# Mutating a minibinder against a bacterial anti-sigma factor antagonist

The starting design is a 77-residue minibinder that rests its first and third helices against a bacterial anti-sigma factor antagonist.

Starting design: MAEATALVTVAMDDNVTIPKAEKTAARMQVVHAQIKKELNENGSLSGKEKREMRIMLGLIKSGYEYLQHMIKEKRNQ

Target: MDIRIEQRDDTTVVGITGQLLLENRQELKDRVLEEVQHGRRRFLIDFQQTSYIDSSGLGALVSAAKRIREAGGEIFIANLNPDLRTLFSLTRLDLLLPDVYDDGGDASTRVPAVPRPAQPSGKGSAEMPRPSDEARP

Predicted structure:
Amino acid sequence: MDIRIEQRDDTTVVGITGQLLLENRQELKDRVLEEVQHGRRRFLIDFQQTSYIDSSGLGALVSAAKRIREAGGEIFIANLNPDLRTLFSLTRLDLLLPDVYDDGGDASTRVPAVPRPAQPSGKGSAEMPRPSDEARP
Amino acid sequence: MAEATALVTVAMDDNVTIPKAEKTAARMQVVHAQIKKELNENGSLSGKEKREMRIMLGLIKSGYEYLQHMIKEKRNQ
């Protein structure tokens, strides 16, 4: 498992590659805590390269979300594969960890911090508004 | 499935007490066996239902293992 941290505007993007399991979940919690201690308050967990999460990995996400919220911040998720989407739905984590396409704000005037395919554009005019196809719970 | 979700949710709580962790782990074993039996014996399950049940079995198993890990660590402190 690899964790990548990238700052995009006001959003700290946390990319998780591989599997989030008991043996590596503490790395996620520690990295998120470090960013919170540095004053970061808006987080996006990017699951684009995440293949699997077990119950202990889900617990680490819950713990990280709690720490972020205790600091007055917010956390979103993006790019769940179908198996992970089912896993989040079965555990009701889709209610606790909103998908970025359901952030409920006009802060979407910029492209979300989640990776997207490069667009052949000389200007930002080809930038598409975020889809709001998932209602915020 | 509602009880299974509740049990996994308890396993996701890092502040669970040892007595609650032990009760939850014991219930997880029972519910895991019940879901496994239903998955194997209920011919009316759709493919989607079977997939969801298999995913839940994995969550219960890893949640059980995590609770046992936490119990061991808390008792060693």
């Amino acid at each position: 498992m690899d964790i990548r941290i990238e700052q995009r505007d006001d959003t700290t993007v946390v990319g998780i590659t591989g599997q989030l399991l008991l043996e590596n979940r503490q790395e996620l919690k520690d990295r998120v805590l470090e960013e919170v201690q540095h004053g970061r308050r808006r987080f996006l967990i990017d699951f684009q390269q995440t293949s699997y999460i077990d119950s202990s990995g889900l617990g680490a996400l819950v713990s990280a979300a709690k720490r972020i919220r205790e600091a007055g911040g917010e956390i979103f998720i993006a790019n769940l594969n179908p198996d992970l989407r089912t896993l989040f739905s079965l555990t009701r984590l889709d209610l606790l960890l909103p998908d970025v396409y359901d952030d409920g704000g006009d802060a979407s005037t910029r492209v979300p911090a989640v990776p997207r395919p490069a667009q052949p554009s000389g200007k930002g005019s080809a930038e598409m508004p975020r889809p709001s196809d998932e209602a915020r719970p | 499935m509602a009880e299974a979700t509740a049990l996994v949710t308890v396993a996701m709580d890092d502040n669970v007490t040892i007595p609650k962790a032990e009760k939850t782990a014991a219930r997880m074993q029972v519910v895991h066996a019940q879901i496994k039996k239903e998955l194997n014996e209920n011919g009316s399950l759709s493919g989607k239902e079977k997939r969801e049940m298999r995913i839940m079995l994995g969550l219960i198993k890893s949640g059980y293992e995590y609770l046992q890990h936490m119990i061991k660590e808390k008792r060693n402190q």

On binder helix 1, Thr5 hydrogen-bonds to the backbone of target Leu90, and Met12 lies against target Leu58, Gly59 and Leu93. Asp14, in the following loop, pairs with positive target side chains, while helix 3 lines the interface from Arg51 to His69.

All structures here, and every gain, loss or tie, are computed rather than measured. Each candidate is compared with the parent sequence, the best design so far. Residues belong to the binder unless marked as the target's.

## Candidate 1

Q: Do arginine in place of Asp14 and glutamate in place of His69 compromise binding?

A: Yes, predicted binding falls sharply. Asp14 forms salt bridges with target Arg25 and Lys29, and His69 touches target Leu22; the candidate has no reliable placement. Charge repulsion at position 14 is plausible, but either mutation could be responsible.

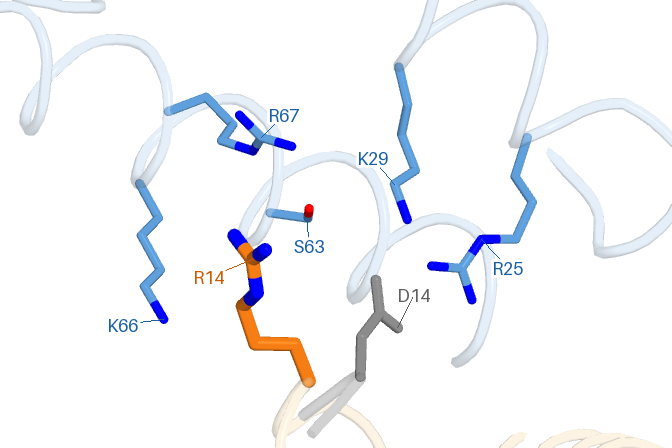
Arginine in place of Asp14, overlaid on the parent pose near target Arg25 and Lys29, with the old side chain gray, the new orange and target residues blue. Here and below, any dashes link polar atoms that lie close in one sampled model; the text goes by what most predictions agree on, which may be fewer bonds.

## Candidate 2

Q: Are phenylalanine in place of Arg51 and tyrosine in place of Met56 tolerated without loss of affinity?

A: No, much predicted affinity is lost, and the binder's position becomes uncertain. Phenylalanine cannot reproduce Arg51's salt bridge to target Asp83 or its hydrogen bond to target Thr86. Met56 only grazes target Leu90, though its replacement may also contribute.

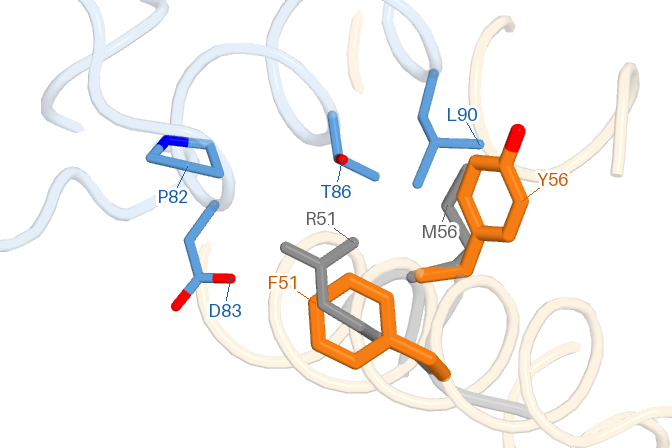
Phenylalanine and tyrosine in place of Arg51 and Met56, overlaid on the parent pose near target Asp83, Thr86 and Leu90.

## Candidate 3

Q: Is phenylalanine in place of Leu59 likely to hurt the interaction?

A: Yes, it is predicted to hurt badly. This helix 3 position keeps its backbone hydrogen bond to target Ser55 and contact with target Leu87, and adds packing against target Asp54, Ser55, Leu58 and Thr91. Extra contact need not mean better fit: the ring may crowd the site.

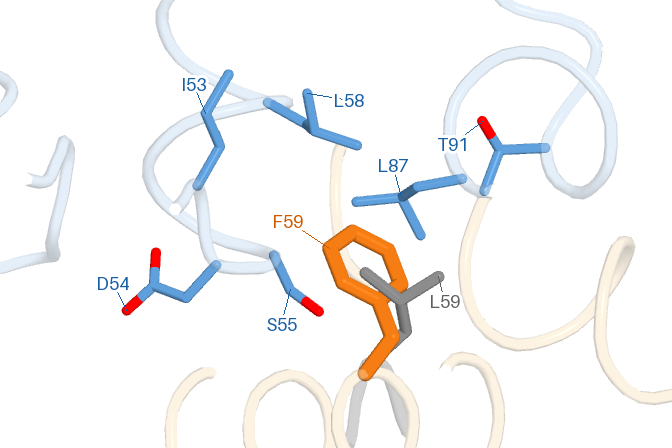
Phenylalanine in place of Leu59, among target Asp54, Ser55, Leu58, Leu87 and Thr91.

## Candidate 4

Q: Do histidine in place of Tyr66 and threonine in place of His69 strengthen, weaken or preserve binding?

A: They roughly preserve it, by this estimate. Both helix 3 positions still touch target Leu22. His66 keeps tyrosine's contact with target Ser56 but not target Arg25, suggesting the latter is dispensable.

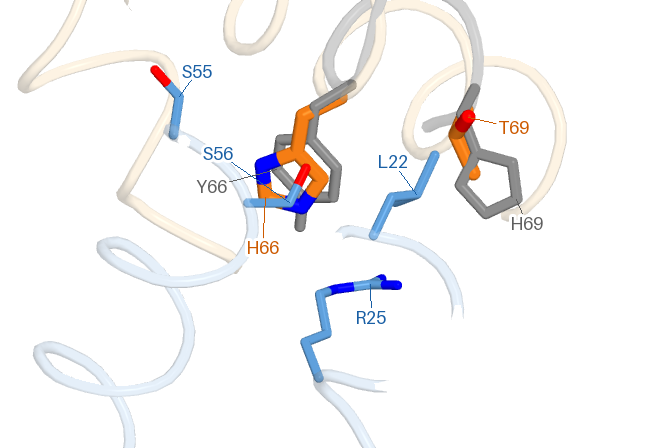
Histidine and threonine in place of Tyr66 and His69, near target Leu22, Arg25 and Ser56.

## Candidate 5

Q: Do proline in place of Asp14 and phenylalanine in place of Ile55 compromise binding?

A: Yes, severely in the prediction, which yields no dependable complex. Proline removes the loop's negative charge and restricts its backbone. Phenylalanine may be too bulky where Ile55 meets target Thr86, Leu87 and Leu90. Their effects cannot be separated.

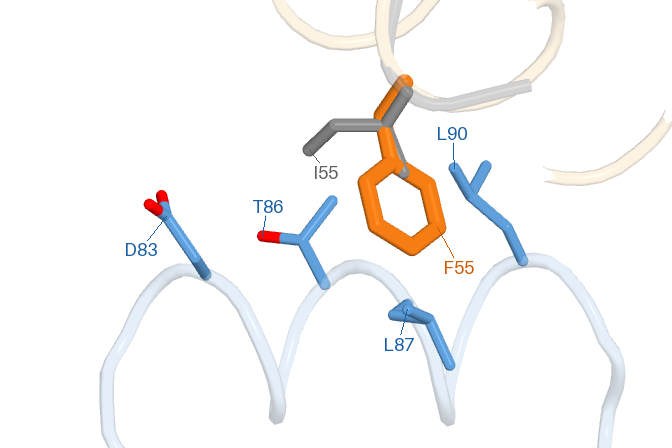
Phenylalanine in place of Ile55, overlaid on the parent pose near target Thr86, Leu87 and Leu90.

## Candidate 6

Q: Are arginine in place of Lys50 and methionine in place of Ile55 tolerated?

A: Yes, and predicted affinity even improves. Neither residue at position 50 steadily engages the target. Met55 keeps touching target Thr86 and Leu87 while trading target Leu90 for Asp83. Its flexible, unbranched chain may fit better, though neither mutation is tested alone. Both enter the parent sequence.

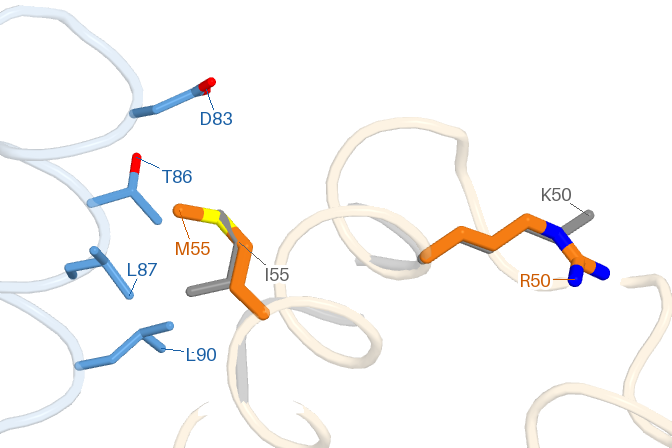
Methionine and arginine in place of Ile55 and Lys50, with target Asp83, Thr86, Leu87 and Leu90.

## Candidate 7

Q: Are leucine in place of Val8 and serine in place of Leu59 likely to hurt the interaction?

A: Yes, a large loss is expected. Position 8, on helix 1, still only brushes the target. Ser59 retains the backbone hydrogen bond to target Ser55 but loses target Leu87, and Ser62 stops packing against target Asp54. Lost hydrophobic contact is a plausible cause.

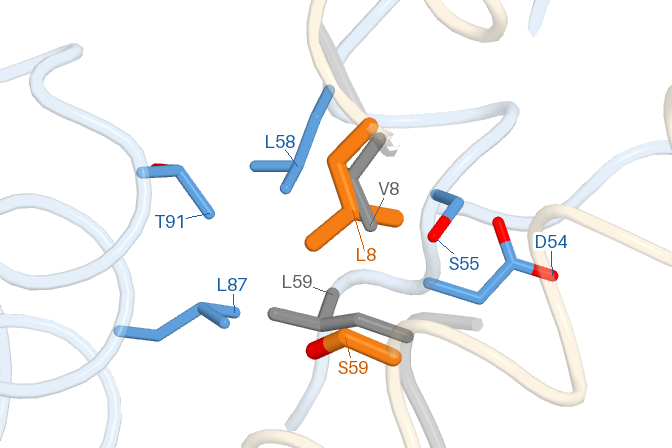
Serine and leucine in place of Leu59 and Val8, near target Ser55, Leu87 and Thr91.

## Candidate 8

Q: Do aspartate in place of Glu52 and valine in place of Leu59 strengthen, weaken or preserve binding?

A: They greatly weaken it, by this estimate. Asp52 rests against target Leu90, which Glu52 only skims, and Val59 keeps leucine's partners, target Ser55 and Leu87. These contacts do not explain the loss, although both new residues generally favor helices less.

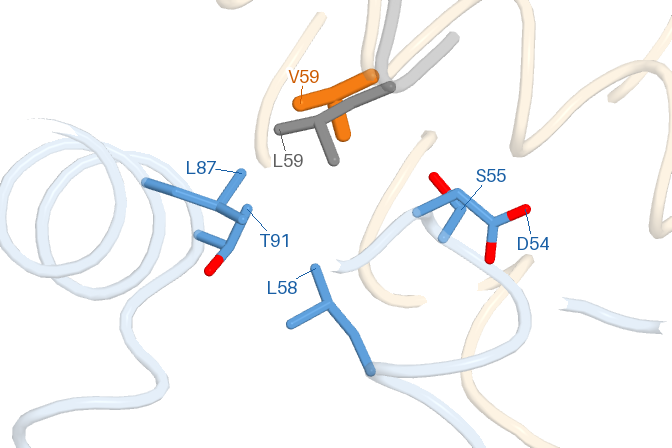
Valine in place of Leu59, near target Ser55 and Leu87.

## Candidate 9

Q: Do glutamine in place of Ser62 and tyrosine in place of Gly63 compromise binding?

A: Yes, modelled binding is far poorer, with no trustworthy arrangement. In the parent sequence, Ser62 touches target Asp54 and hydrogen-bonds to target Ser55, which Gly63 grazes. Helix 3 may pass too close here for larger side chains.

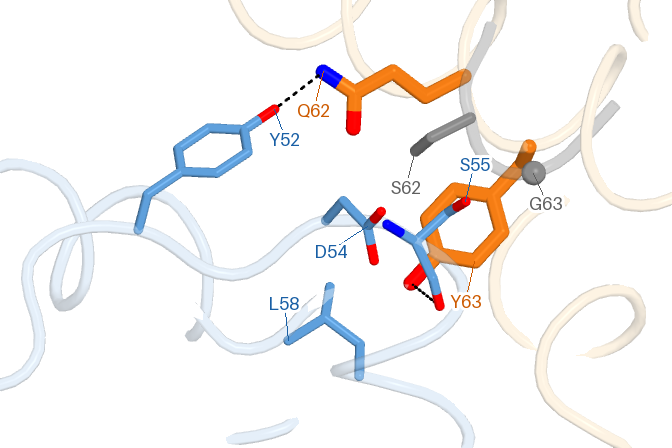
Glutamine and tyrosine in place of Ser62 and Gly63, near target Asp54 and Ser55.

## Candidate 10

Q: Are isoleucines in place of Thr5 and Met55 tolerated without loss of affinity?

A: No, predicted affinity drops. Ile5 loses threonine's hydrogen bond to the target Leu90 backbone and its packing against target Thr91 and Arg92. Ile55 trades target Asp83 back for Leu90. Either mutation could account for the decline.

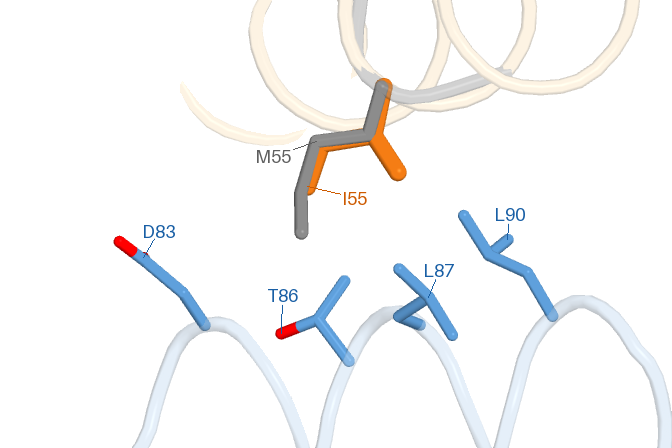
Isoleucine in place of Met55, near target Asp83, Thr86, Leu87 and Leu90.

## Candidate 11

Q: Is leucine in place of Tyr66 likely to hurt the interaction?

A: No, it is actually predicted to help greatly. Tyr66 touches target Leu22, Arg25 and Ser56 and hydrogen-bonds to that arginine. Leu66 keeps only target Ser56, and Asp14 loses its salt bridge to target Arg25. The contacts do not explain the gain; perhaps a compact, helix-favoring side chain seats more easily. Leu66 joins the parent sequence.

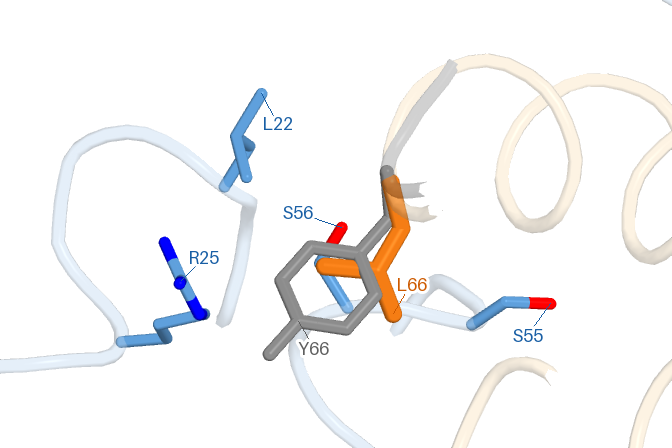
Leucine in place of Tyr66, with the old binder overlaid on the new pose, near target Leu22, Arg25 and Ser56.

## Candidate 12

Q: Do leucine in place of Asp14 and glycine in place of Lys61 strengthen, weaken or preserve binding?

A: They sharply weaken predicted binding, leaving the placement unresolved. Leucine cannot supply Asp14's salt bridge to target Lys29 or hydrogen bond to target Ser63. Lys61 has no consistent target partner, but glycine could destabilize helix 3.

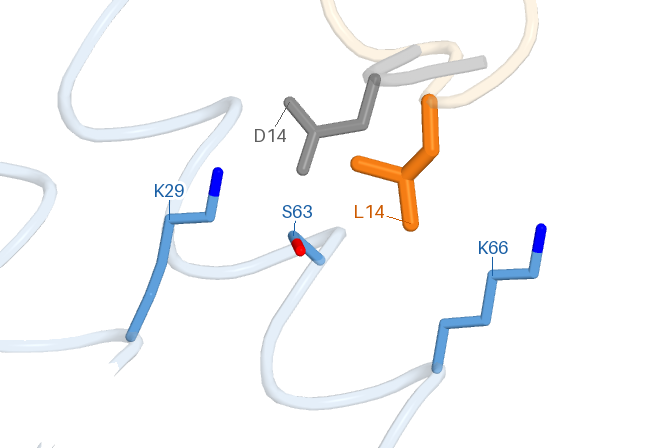
Leucine in place of Asp14, overlaid on the parent pose near target Lys29, Ser63 and Lys66.

## Candidate 13

Q: Do glutamates in place of Leu66 and His69 compromise binding?

A: Yes, the computed loss is large, and no convincing complex emerges. Leu66 and His69 lie against target Ser56 and Leu22, respectively. Negative charges may be costly to bury on this partly hydrophobic patch.

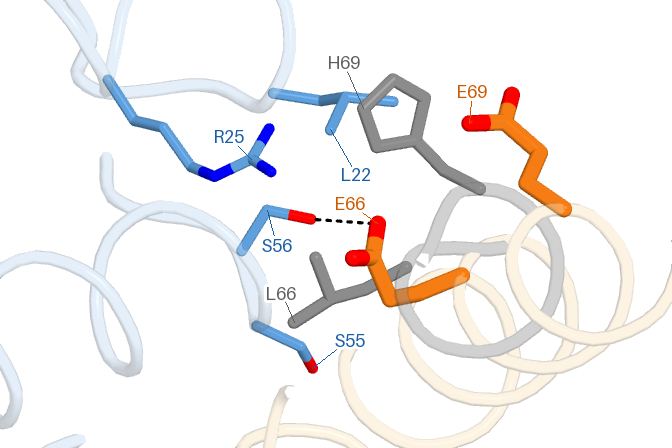
Glutamates in place of Leu66 and His69, near target Leu22, Arg25 and Ser56.

## Candidate 14

Q: Are leucine in place of Met1 and glutamate in place of Arg54 tolerated?

A: No, predicted affinity falls steeply. Met1 merely brushes target Leu90, and Arg54 and both replacements lack steady target contacts. Yet the binder shifts, and Thr5 loses target Arg92. The effect may be indirect, perhaps through the charge reversal on helix 3.

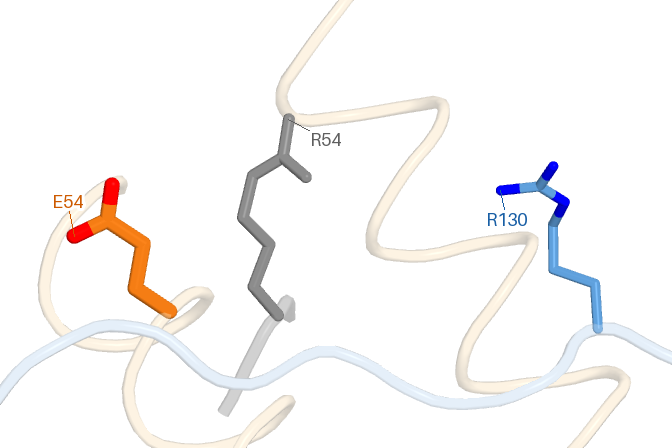
Glutamate in place of Arg54, with target Arg130.

## Candidate 15

Q: Are isoleucine in place of Val8 and tyrosine in place of His32 likely to hurt the interaction?

A: No, it is expected to stay about the same. Ile8, like valine, only skims target Ser55 and Thr91, while position 32 on helix 2 remains without a regular target partner. Neither mutation is kept.

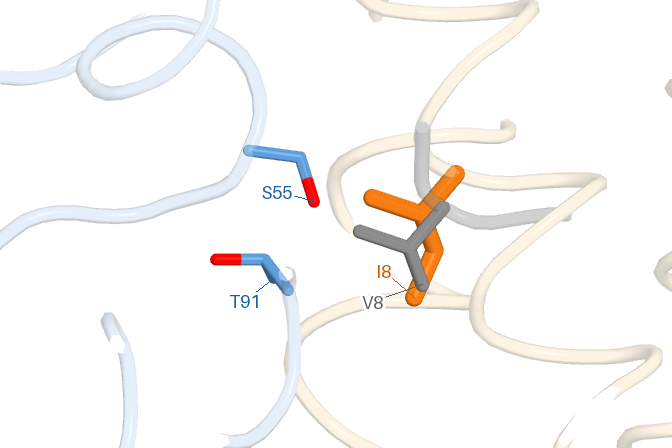
Isoleucine in place of Val8, near target Ser55 and Thr91.

## Candidate 16

Q: Do tyrosine in place of His32 and aspartate in place of Lys36 strengthen, weaken or preserve binding?

A: They roughly preserve it, by this estimate. Neither helix 2 position holds a target contact before or after, which may explain why even a charge reversal is tolerated. The parent sequence stands.

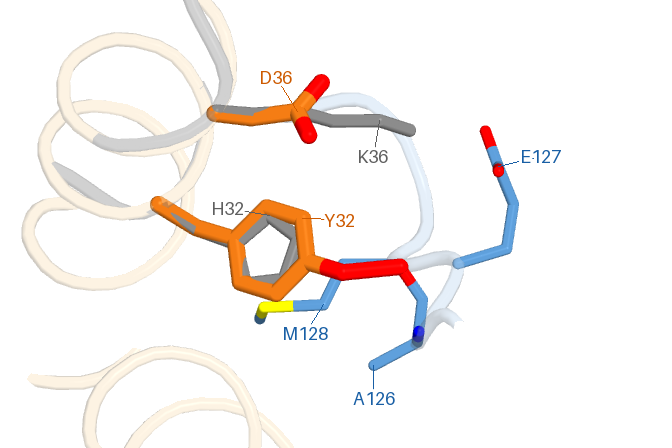
Tyrosine and aspartate in place of His32 and Lys36, with the old binder overlaid on the new pose, alongside target Ala126, Glu127 and Met128.

## Candidate 17

Q: Does methionine in place of Arg51 compromise binding?

A: Yes, predicted binding suffers heavily, and the binder cannot be placed reliably. Methionine is long but uncharged, so it cannot form Arg51's salt bridge to target Asp83. This lone mutation suggests that the charge pair anchors helix 3.

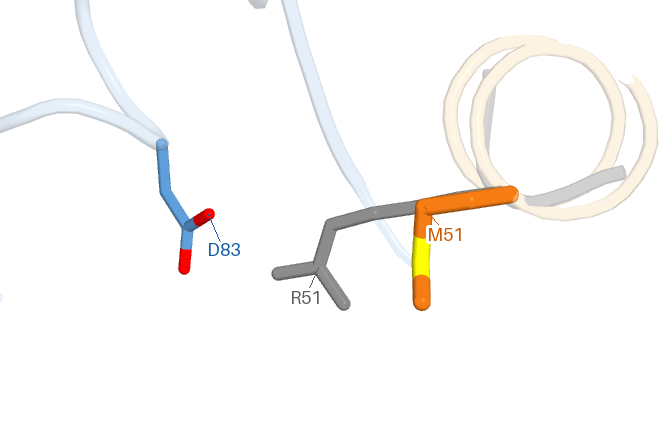
Methionine in place of Arg51, overlaid on the parent pose beside target Asp83.

## Candidate 18

Q: Are tyrosine in place of His32 and leucine in place of Lys36 tolerated?

A: Yes, with predicted affinity essentially unchanged. Old and new side chains alike make no lasting target contact, consistent with this part of helix 2 lying outside the interface. Neither mutation is carried forward.

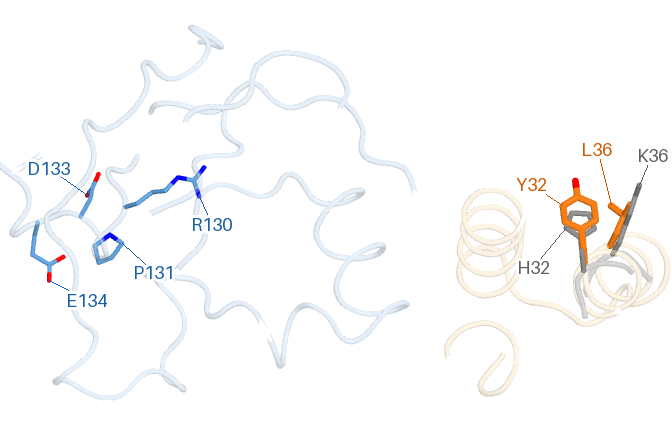
Tyrosine and leucine in place of His32 and Lys36, with target Arg130, Pro131, Asp133 and Glu134.

## What the target wants

The best design is candidate 11, which carries Arg50, Met55 and Leu66. It has a confidently modelled interface and is predicted to bind far better than the starting design.

Final design: MAEATALVTVAMDDNVTIPKAEKTAARMQVVHAQIKKELNENGSLSGKERREMRMMLGLIKSGYELLQHMIKEKRNQ

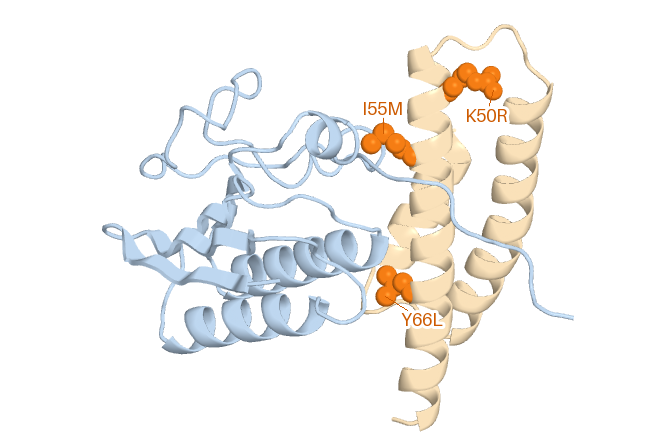
The final complex, with the target pale blue, the binder pale orange and side chains that differ from the start as orange spheres.

The predictions favor complementary charges: arginine at binder position 51 facing target Asp83 and, judging from paired mutations, aspartate at 14 facing target Lys29. They favor moderately sized hydrophobic side chains along helix 3, with leucine at 59 and 66 and probably methionine at 55. Small polar Thr5 and Ser62 supply hydrogen bonds that appear worth keeping, while Met12 contributes packing that remains untested.

The predictions disfavor an uncharged residue at 51 and phenylalanine at 59. Paired mutations also caution against shrinking Leu59, replacing Asp14, enlarging Ser62 and Gly63, or putting glutamate at 54, 66 or 69. Positions 32 and 36 appear tolerant, and added contact alone is a poor guide to predicted improvement.